Engineer: The target is a RelE/StbE family mRNA interferase toxin from the Patescibacteria group: MHLRTLTVRLKMSSIKSKRIEFTNLFNKQRDSAPLDVKIAFRDALELFLEHPTHAALRNHTLAGKYAGVHSIDVTADWRALYRKESEQIIFVALGTHAELYG

The starting binder is a 124-residue nanobody: EVQLVESGGGLVQPGGSLRLSCAASGRIDGIGYMGWYRQAPGKGRELVAGIRIRDGDTGYADSVKGRFTISRDNAKNTLYLQMNSLRPEDTAVYYCAFSTSRYYSGGILSFKYWGQGTLVTVSS

In silico complex, binder last:
């Protein structure tokens, strides 16, 4: 069983004081993902918590039907989507580029 | 920069065991993950076991959890996969793969170095 909820309080970027939450959909998508994607997401989350604007994450806001949602890279074609709120970061989807946007 | 050579594959009966070895040579600086992929005929590659070098944390695909054990011998630069209670569906070419610690251009995790593969056949 992997840790799914992480609360981090760091003296760093704008996310350091926020709780990390995962929706039921995100957890289902993570649980069904291949092992290498699960490992990659753990590393991406660790990097995100340390340096949320790191170039490797390509952290950016989405538009259109995903307005208000952010994307970070997990692997070359897998993405994790999140919403940013005043007290929390909520991961809402994990999937390939085609699955999420196609 | 890193060369990987697998050994230990072969033919084994269902319920049997094999131990795969992956000998690494060259510079291993900056390697962050070591793992075993497999590819059955007509299927894509699947990571079945991995070790994060930073803390030794291990992970297993659900299909092999409890049956396979990944380990490494730091003194010999060797990665192992102990495979117990083998089933016909474990039949595949098994590849040793190493990844850089955190980043490469264009991504976070990428397995850059690969061995040639060793065939495991589980059949009566």
């Amino acid at each position: 069983m992997h840790l799914r909820t992480l609360t981090v309080r760091l003296k760093m970027s704008s996310i350091k004081s926020k709780r990390i939450e995962f929706t039921n959909l995100f957890n289902k998508q993570r649980d069904s993902a291949p092992l290498d994607v699960k490992i990659a997401f753990r590393d991406a989350l660790e990097l995100f918590l340390e340096h949320p604007t790191h170039a490797a994450l390509r952290n950016h806001t989405l538009a259109g039907k995903y307005a208000g949602v952010h994307s970070i890279d997990v692997t070359a074609d897998w993405r994790a989507l999140y919403r940013k709120e005043s007290e929390q970061i909520i991961f809402v989807a994990l999937g390939t580029h085609a699955e999420l946007y196609g | 920069e890193v060369q990987l050579v697998e050994s230990g594959g072969g033919l084994v009966q269902p319920g049997g065991s094999l131990r795969l070895s992956c000998a690494a040579s060259g510079r291993i600086d900056g390697i962050g993950y070591m793992g075993w992929y497999r590819q059955a005929p007509g299927k894509g590659r699947e990571l079945v076991a991995g070790i994060r070098i930073r803390d030794g944390d291990t992970g297993y695909a659900d299909s092999v959890k409890g049956r396979f054990t990944i380990s490494r011998d730091n003194a010999k630069n060797t990665l192992y996969l102990q495979m117990n209670s083998l089933r016909p569906e474990d039949t595949a070419v098994y590849y040793c793969a190493f990844s850089t610690s955190r980043y490469y251009s264009g991504g976070i995790l990428s397995f850059k170095y690969w061995g040639q593969g060793t065939l495991v056949t589980v059949s009566s």

How does it sit?

Analyst: All structures and outcomes here are computed predictions, not measurements. Numbering is sequential along each chain, with no antibody scheme.

The nanobody lies along a largely helical surface. In CDR1, Y33 rests on target I39 and D43 and hydrogen-bonds to D43. CDR2 supplies salt bridges: R52 to target D43 and E46, R54 to target E46, and D57 to target R42. Binder R52 also presses against the like-charged R42. Framework Y37 hydrogen-bonds to target D36, and framework L47 meets target L35 and D36. In CDR3, Y103 contacts target L47, H54 and A56, I108 contacts target D43, A44, A56 and L57, and L109 covers target I39 and A40.

Engineer: Imagine a candidate differing only by R102N and L109V. R102 grazes target E46, and L109 covers target I39 and A40. How would its affinity compare?

Analyst: Predicted affinity is far lower, so the start remains our reference, the best design so far. No reliable pose emerges. Valine may be too short for the leucine's nonpolar patch, but either substitution could be responsible.

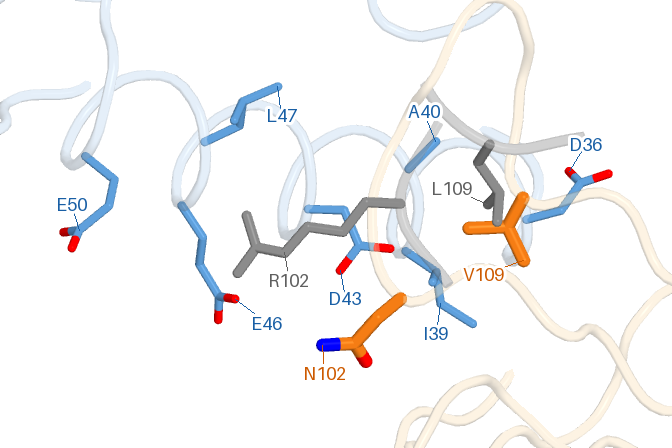
L109V and R102N near target I39, A40, D43 and E46, with old side chains gray, new ones orange and target residues blue. In every panel, a dashed line is a polar contact in that particular model; some don't hold up in repeat predictions, and the text doesn't count them.

Engineer: R54 forms a salt bridge with target E46, which R102 brushes. Could R54S with R102V boost binding?

Analyst: No, it is predicted to reduce binding greatly, and the binder cannot be placed with confidence. Removing two positive charges beside an acidic stretch of helix is a plausible cause.

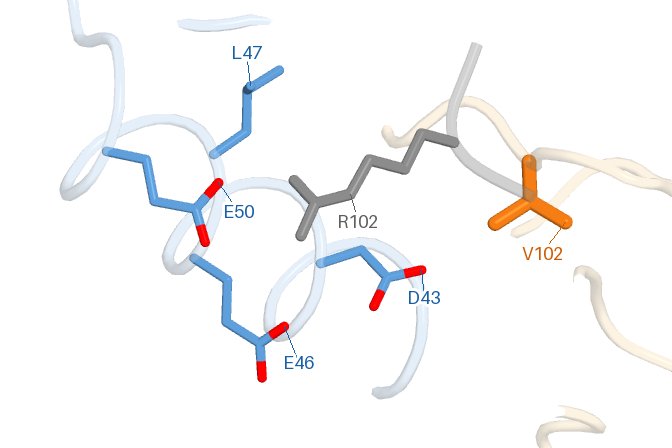
R102V laid onto the earlier design's pose, beside target D43, E46, L47 and E50.

Engineer: Y33 contacts target I39 and D43, while Y104 in CDR3 has no steady partner. Rank Y33R with Y104T against the reference.

Analyst: The candidate appears stronger in the predictions and becomes the reference. R33 still lies against target I39 and trades the hydrogen bond to D43 for a salt bridge, though it sits near positive target R42. Binder R52 is no longer close to that charge, and T104 makes no lasting contact. The new charge pair may help, but the two substitutions are not separated.

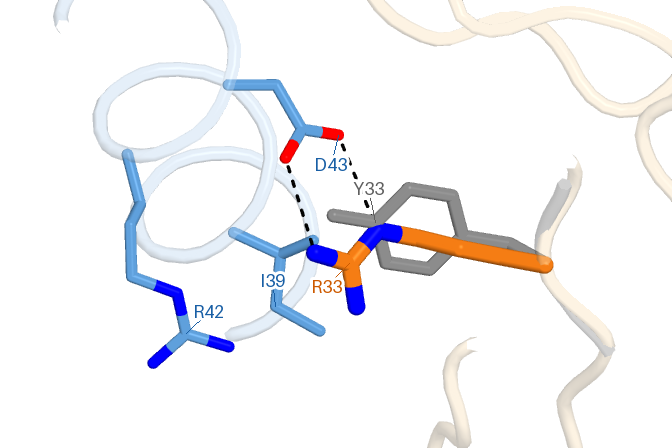
Y33R beside target I39, R42 and D43.

Engineer: Now R102 pairs with target E46. I108 contacts target D43, A44 and A56, with a backbone hydrogen bond to target V74. Does a candidate with R102M and I108E bind less well?

Analyst: Yes, far less well, by prediction. M102 only skims target D43, E108 only skims target D36, and binder R52 loses its bridge to D43. Removing a positive charge while adding a negative one probably suits this acidic surface poorly.

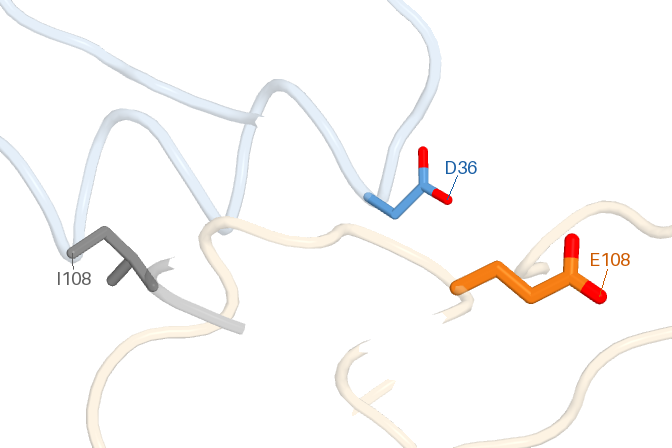
I108E near target D36, with the old binder laid onto the new pose.

Engineer: R52 bridges to target D43 and E46, and G107 in CDR3 lightly touches the target loop at V74, T75 and A76. Does binding rise after R52L and G107P?

Analyst: No, modelled binding falls steeply, leaving no dependable pose. Leucine cannot form the arginine's salt bridges, and proline restricts a backbone that glycine leaves flexible. Either could matter.

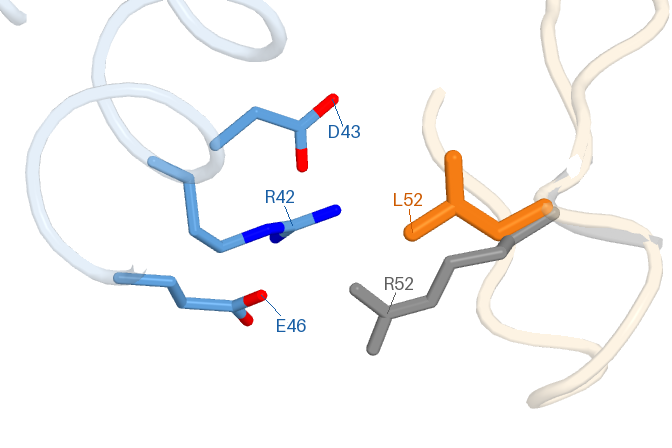
R52L laid onto the earlier design's pose, beside target R42, D43 and E46.

Engineer: M34 in CDR1 has no steady target contact, and L109 sits on target I39 and A40. Is a candidate with M34W and L109S predicted to be the better binder?

Analyst: No, it is predicted worse. Neither new residue holds a contact, and the pose shifts. Binder R52 and D55 engage target R42, while Y37 loses its hydrogen bond to target D36 and Y103 leaves target L47. Small, polar serine probably gives up useful nonpolar packing, though the bulky tryptophan may contribute.

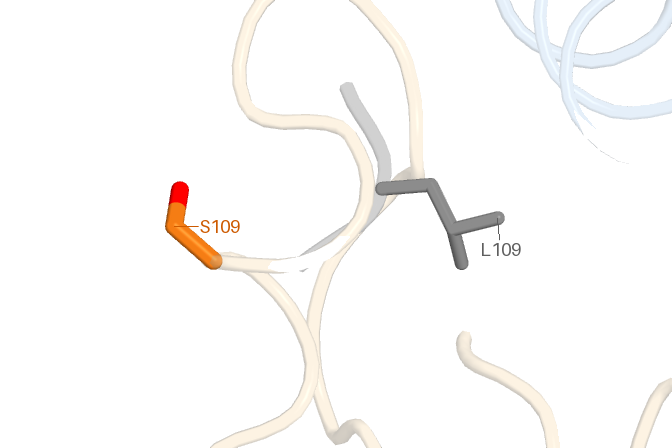
L109S with the old binder laid onto the new pose, and no target residue near enough to draw.

Engineer: Imagine R33Y together with I108P. R33 touches target I39 and pairs with D43, while I108 meets target D43, A44, A56 and the V74 backbone. How would affinity compare?

Analyst: Predicted affinity is higher, making this the reference, with Y104T and I108P as its differences from the start. Y33 regains its original contacts and P108 rests on target T75. Binder R102 gains a salt bridge to target D43 and Y37 packs against target D36, although R52 is again near target R42 and G106 loses a backbone hydrogen bond to target A76. Proline may set CDR3 in a useful shape, and arginine at 33 is evidently dispensable here.

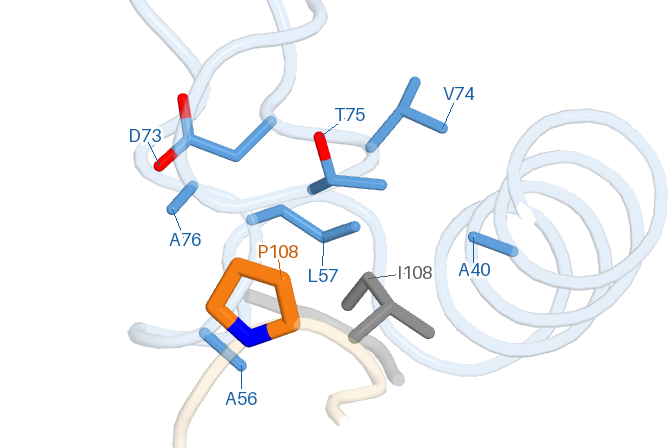
I108P among target A56, L57, V74, T75 and A76.

Engineer: R52 now pairs with target E46 while lying near target R42, and L109 still covers target I39 and A40. Could R52W with L109R boost binding?

Analyst: No, a large reduction is expected, with no trustworthy pose. Tryptophan removes a like-charge pairing but also a salt bridge, and arginine brings charge to a nonpolar patch. Both are plausible costs.

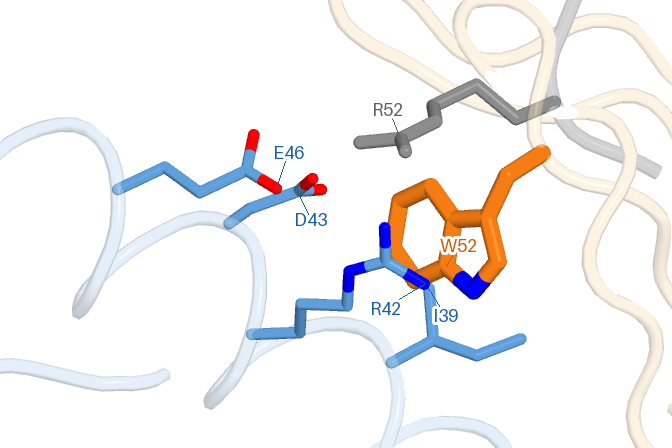
R52W beside target I39, R42, D43 and E46.

Engineer: D57 pairs with target R42. R102 lies against target D43 and L47, bonding to both the side chain and backbone of D43. Which binds more strongly, D57W with R102I or the reference?

Analyst: The reference, according to the predictions. W57 lies on target I39 and R42, I102 meets target D43, L47 and A56, and binder Y37 loses its packing against target D36. The new nonpolar contacts apparently fail to repay the lost salt bridges.

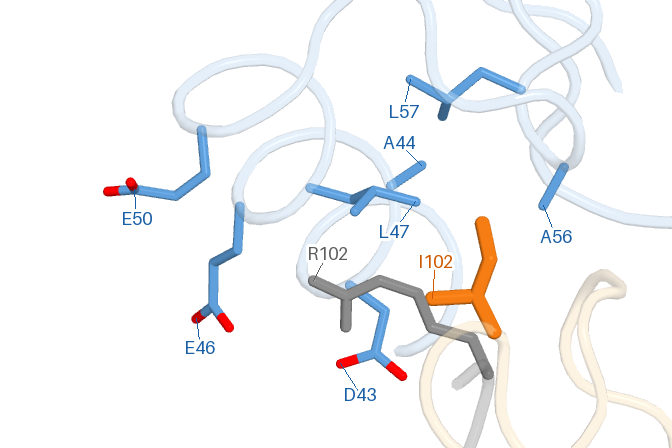
R102I among target D43, E46, L47 and A56.

Engineer: Y33 rests on target I39, and both Y33 and R102 bond to target D43. Does a candidate with Y33D and R102K bind less well?

Analyst: Yes, computed binding is much weaker. D33 pairs with target R42 but sits beside negative D43, which K102 scarcely reaches. Binder Y37 again loses packing against target D36. Repulsion between the aspartates may be to blame, perhaps along with the lost arginine contacts.

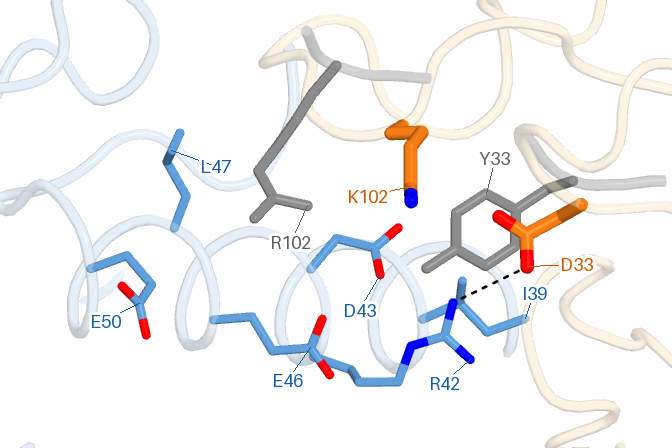
R102K and Y33D near target I39, R42, D43 and E46.

Engineer: G50 in CDR2 just brushes target L35, and R102 holds target D43 and L47. Does binding rise after G50R and R102S?

Analyst: No, it is predicted to fall sharply. With the pose uncertain, contacts cannot explain why. Arginine may be unwelcome near nonpolar target L35 and positive R42, and serine cannot keep a salt bridge.

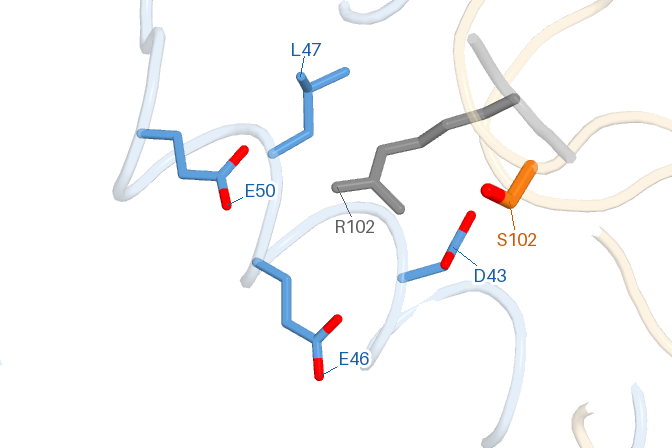
R102S laid onto the earlier design's pose, beside target D43, E46, L47 and E50.

Engineer: G59 in CDR2 grazes target L35, and G106 in CDR3 grazes target A56. Is G59A with G106L predicted to make a better binder?

Analyst: No, a far worse one. A59 gains contact with target I39, while L106 finds no steady partner. These contacts do not explain so large a loss; one of the loops may need glycine's small size or flexibility.

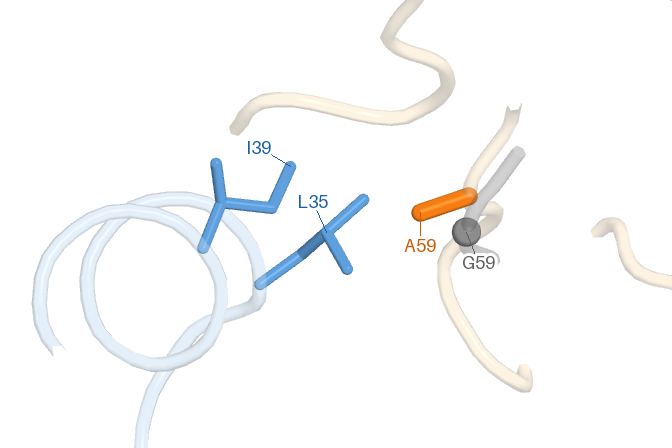
G59A beside target L35 and I39.

Engineer: Imagine only R102V and L109Y, replacing the arginine on target D43 and L47 and the leucine on target I39 and A40. How would affinity compare?

Analyst: Expected affinity is far below the reference, and no convincing pose appears. Valine cannot reproduce the arginine's polar bonds, and tyrosine may be too large for the leucine's site.

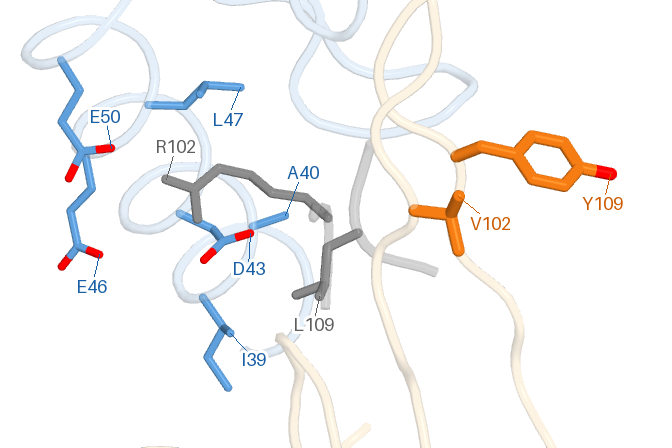
L109Y and R102V laid onto the earlier design's pose, near target I39, A40, D43 and L47.

Engineer: Could G50Y with R102K boost binding? G50 hardly reaches target L35, whereas R102 engages target D43 and L47.

Analyst: Yes, predicted binding improves, and both substitutions pass into the reference. Y50 spreads across target L35 and I39 and hydrogen-bonds to target R42, as binder Y33 now does too. K102 has no steady contact. The tyrosine is the likelier source of the gain, since its ring covers nonpolar surface while its hydroxyl can meet a polar neighbor.

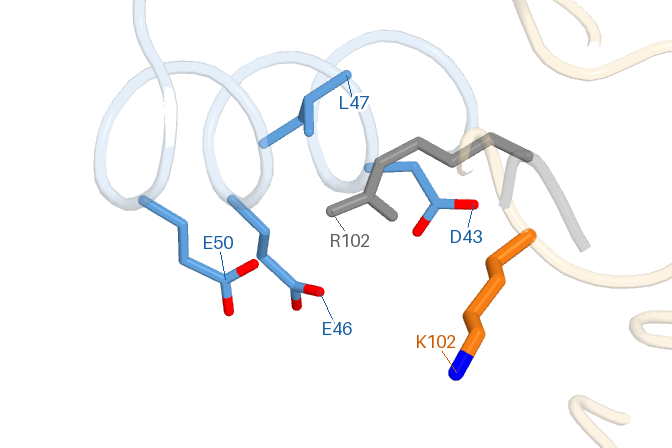
R102K beside target D43, E46, L47 and E50.

Engineer: Neither S101 nor K102 in CDR3 holds a target contact. Rank S101Y with K102R against the reference.

Analyst: They look equivalent in the predictions, so the reference stays. Y101 finds no steady partner, R102 meets target D43 and A44, and binder F111 reaches target I39. The added contacts bring no clear benefit.

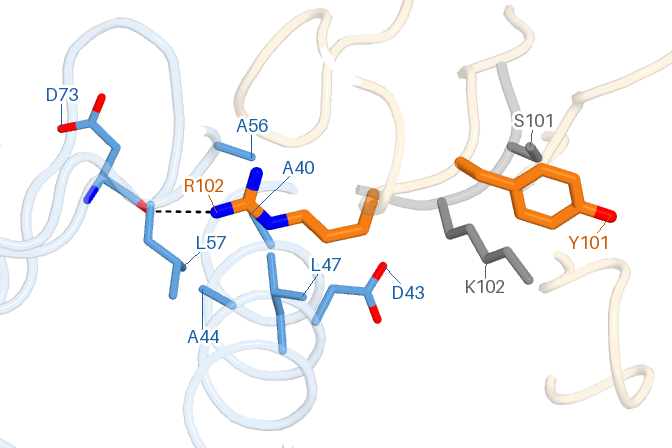
K102R and S101Y near target A40, D43, A44 and L47.

Engineer: G32 in CDR1, like K102, lacks a steady partner. Does a candidate with G32A and K102R bind less well?

Analyst: No, it is predicted to bind about as well, and the reference is kept. A32 makes no lasting contact. R102 lies against target D43, A44 and L47 and bridges to D43, and F111 meets target I39, but binder Y33 lets go of D43. One contact may simply replace another. With Y50 present, lysine and arginine both seem acceptable at 102.

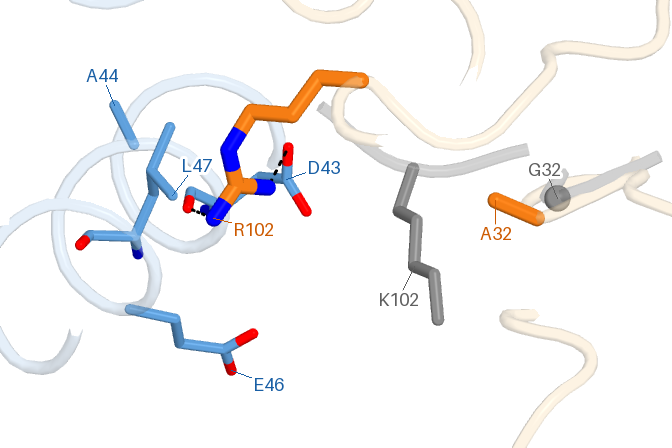
K102R and G32A with target D43, A44, E46 and L47.

Engineer: Y50 covers target L35 and I39 and bonds to target R42, while S101 has no steady contact. Does binding rise after Y50G and S101Y?

Analyst: No, computed binding drops greatly and the pose shifts. G50 merely brushes target L35. Y101 meets target D43, and binder R52 and D55 engage target R42, but Y33 loses its hydrogen bonds to both. Since S101Y is tolerated alongside K102R, losing the ring at 50 is the likely cause.

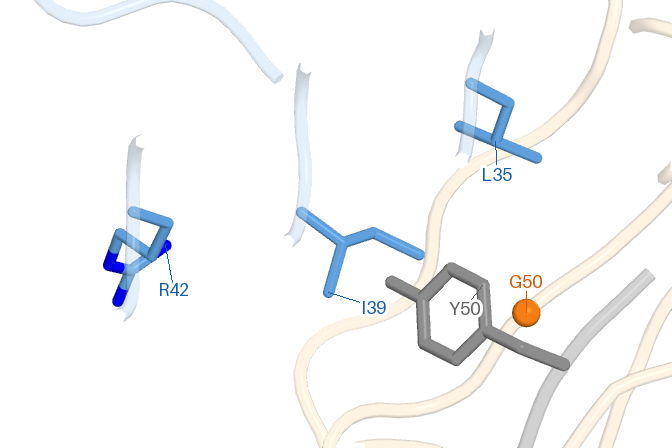
Y50G beside target L35, I39 and R42.

Engineer: Take G32A with Y50G, changing the unengaged glycine and the tyrosine on target L35, I39 and R42. Is that predicted to be the better binder?

Analyst: No, it is predicted far worse. G50 again only grazes target L35, and the pose moves. Binder Y103 gains target A56 and P108 gains target V74, while Y37 loses packing against target D36. G32A is also tolerated alongside K102R, so this again points to Y50.

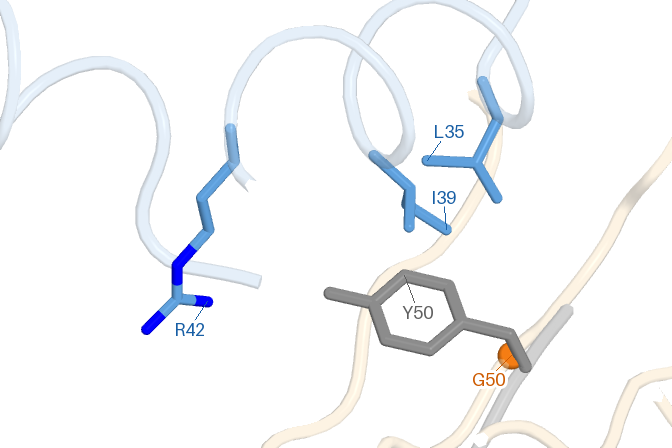
Y50G with target L35, I39 and R42.

Engineer: Which design comes out best overall?

Analyst: The one carrying G50Y, R102K, Y104T and I108P. Its interface is confidently modelled, and it is predicted to bind far better than the start: EVQLVESGGGLVQPGGSLRLSCAASGRIDGIGYMGWYRQAPGKGRELVAYIRIRDGDTGYADSVKGRFTISRDNAKNTLYLQMNSLRPEDTAVYYCAFSTSKYTSGGPLSFKYWGQGTLVTVSS

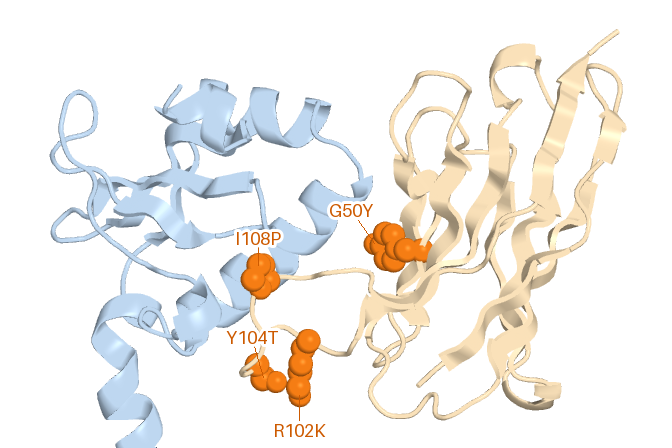
The whole final complex, with the target pale blue, the binder pale orange and side chains that differ from the start as orange spheres.

Engineer: What does this target want from a binder?

Analyst: The predictions favor nonpolar cover over target L35, I39 and A40, surrounded by matching polar groups. Tyrosine at binder position 50 has the clearest support, covering target L35 and I39 and bonding to R42. Binder Y33 shares I39 and bonds to target R42 and D43; arginine also appears workable there. Leucine suits 109, since every candidate replacing it fares worse, though always with a second substitution.

Around that core, the favored design pairs binder R52 and R54 with target E46, and binder D57 with target R42. Framework Y37 and L47 hold the region around target D36, Y103 lies on target D43 and L47 and bonds to E50, and P108 rests on target T75. Position 102 accepts lysine or arginine alongside Y50 and needs no steady contact there, though every candidate with an uncharged residue at 102 loses ground.

The predictions disfavor acidic residues at binder 33 or 108, giving up the CDR2 salt bridges, and arginine or a return to glycine at 50. Candidates replacing binder glycines 59, 106 or 107 also fare poorly. Because the substitutions come in pairs, each of these cautions is an inference.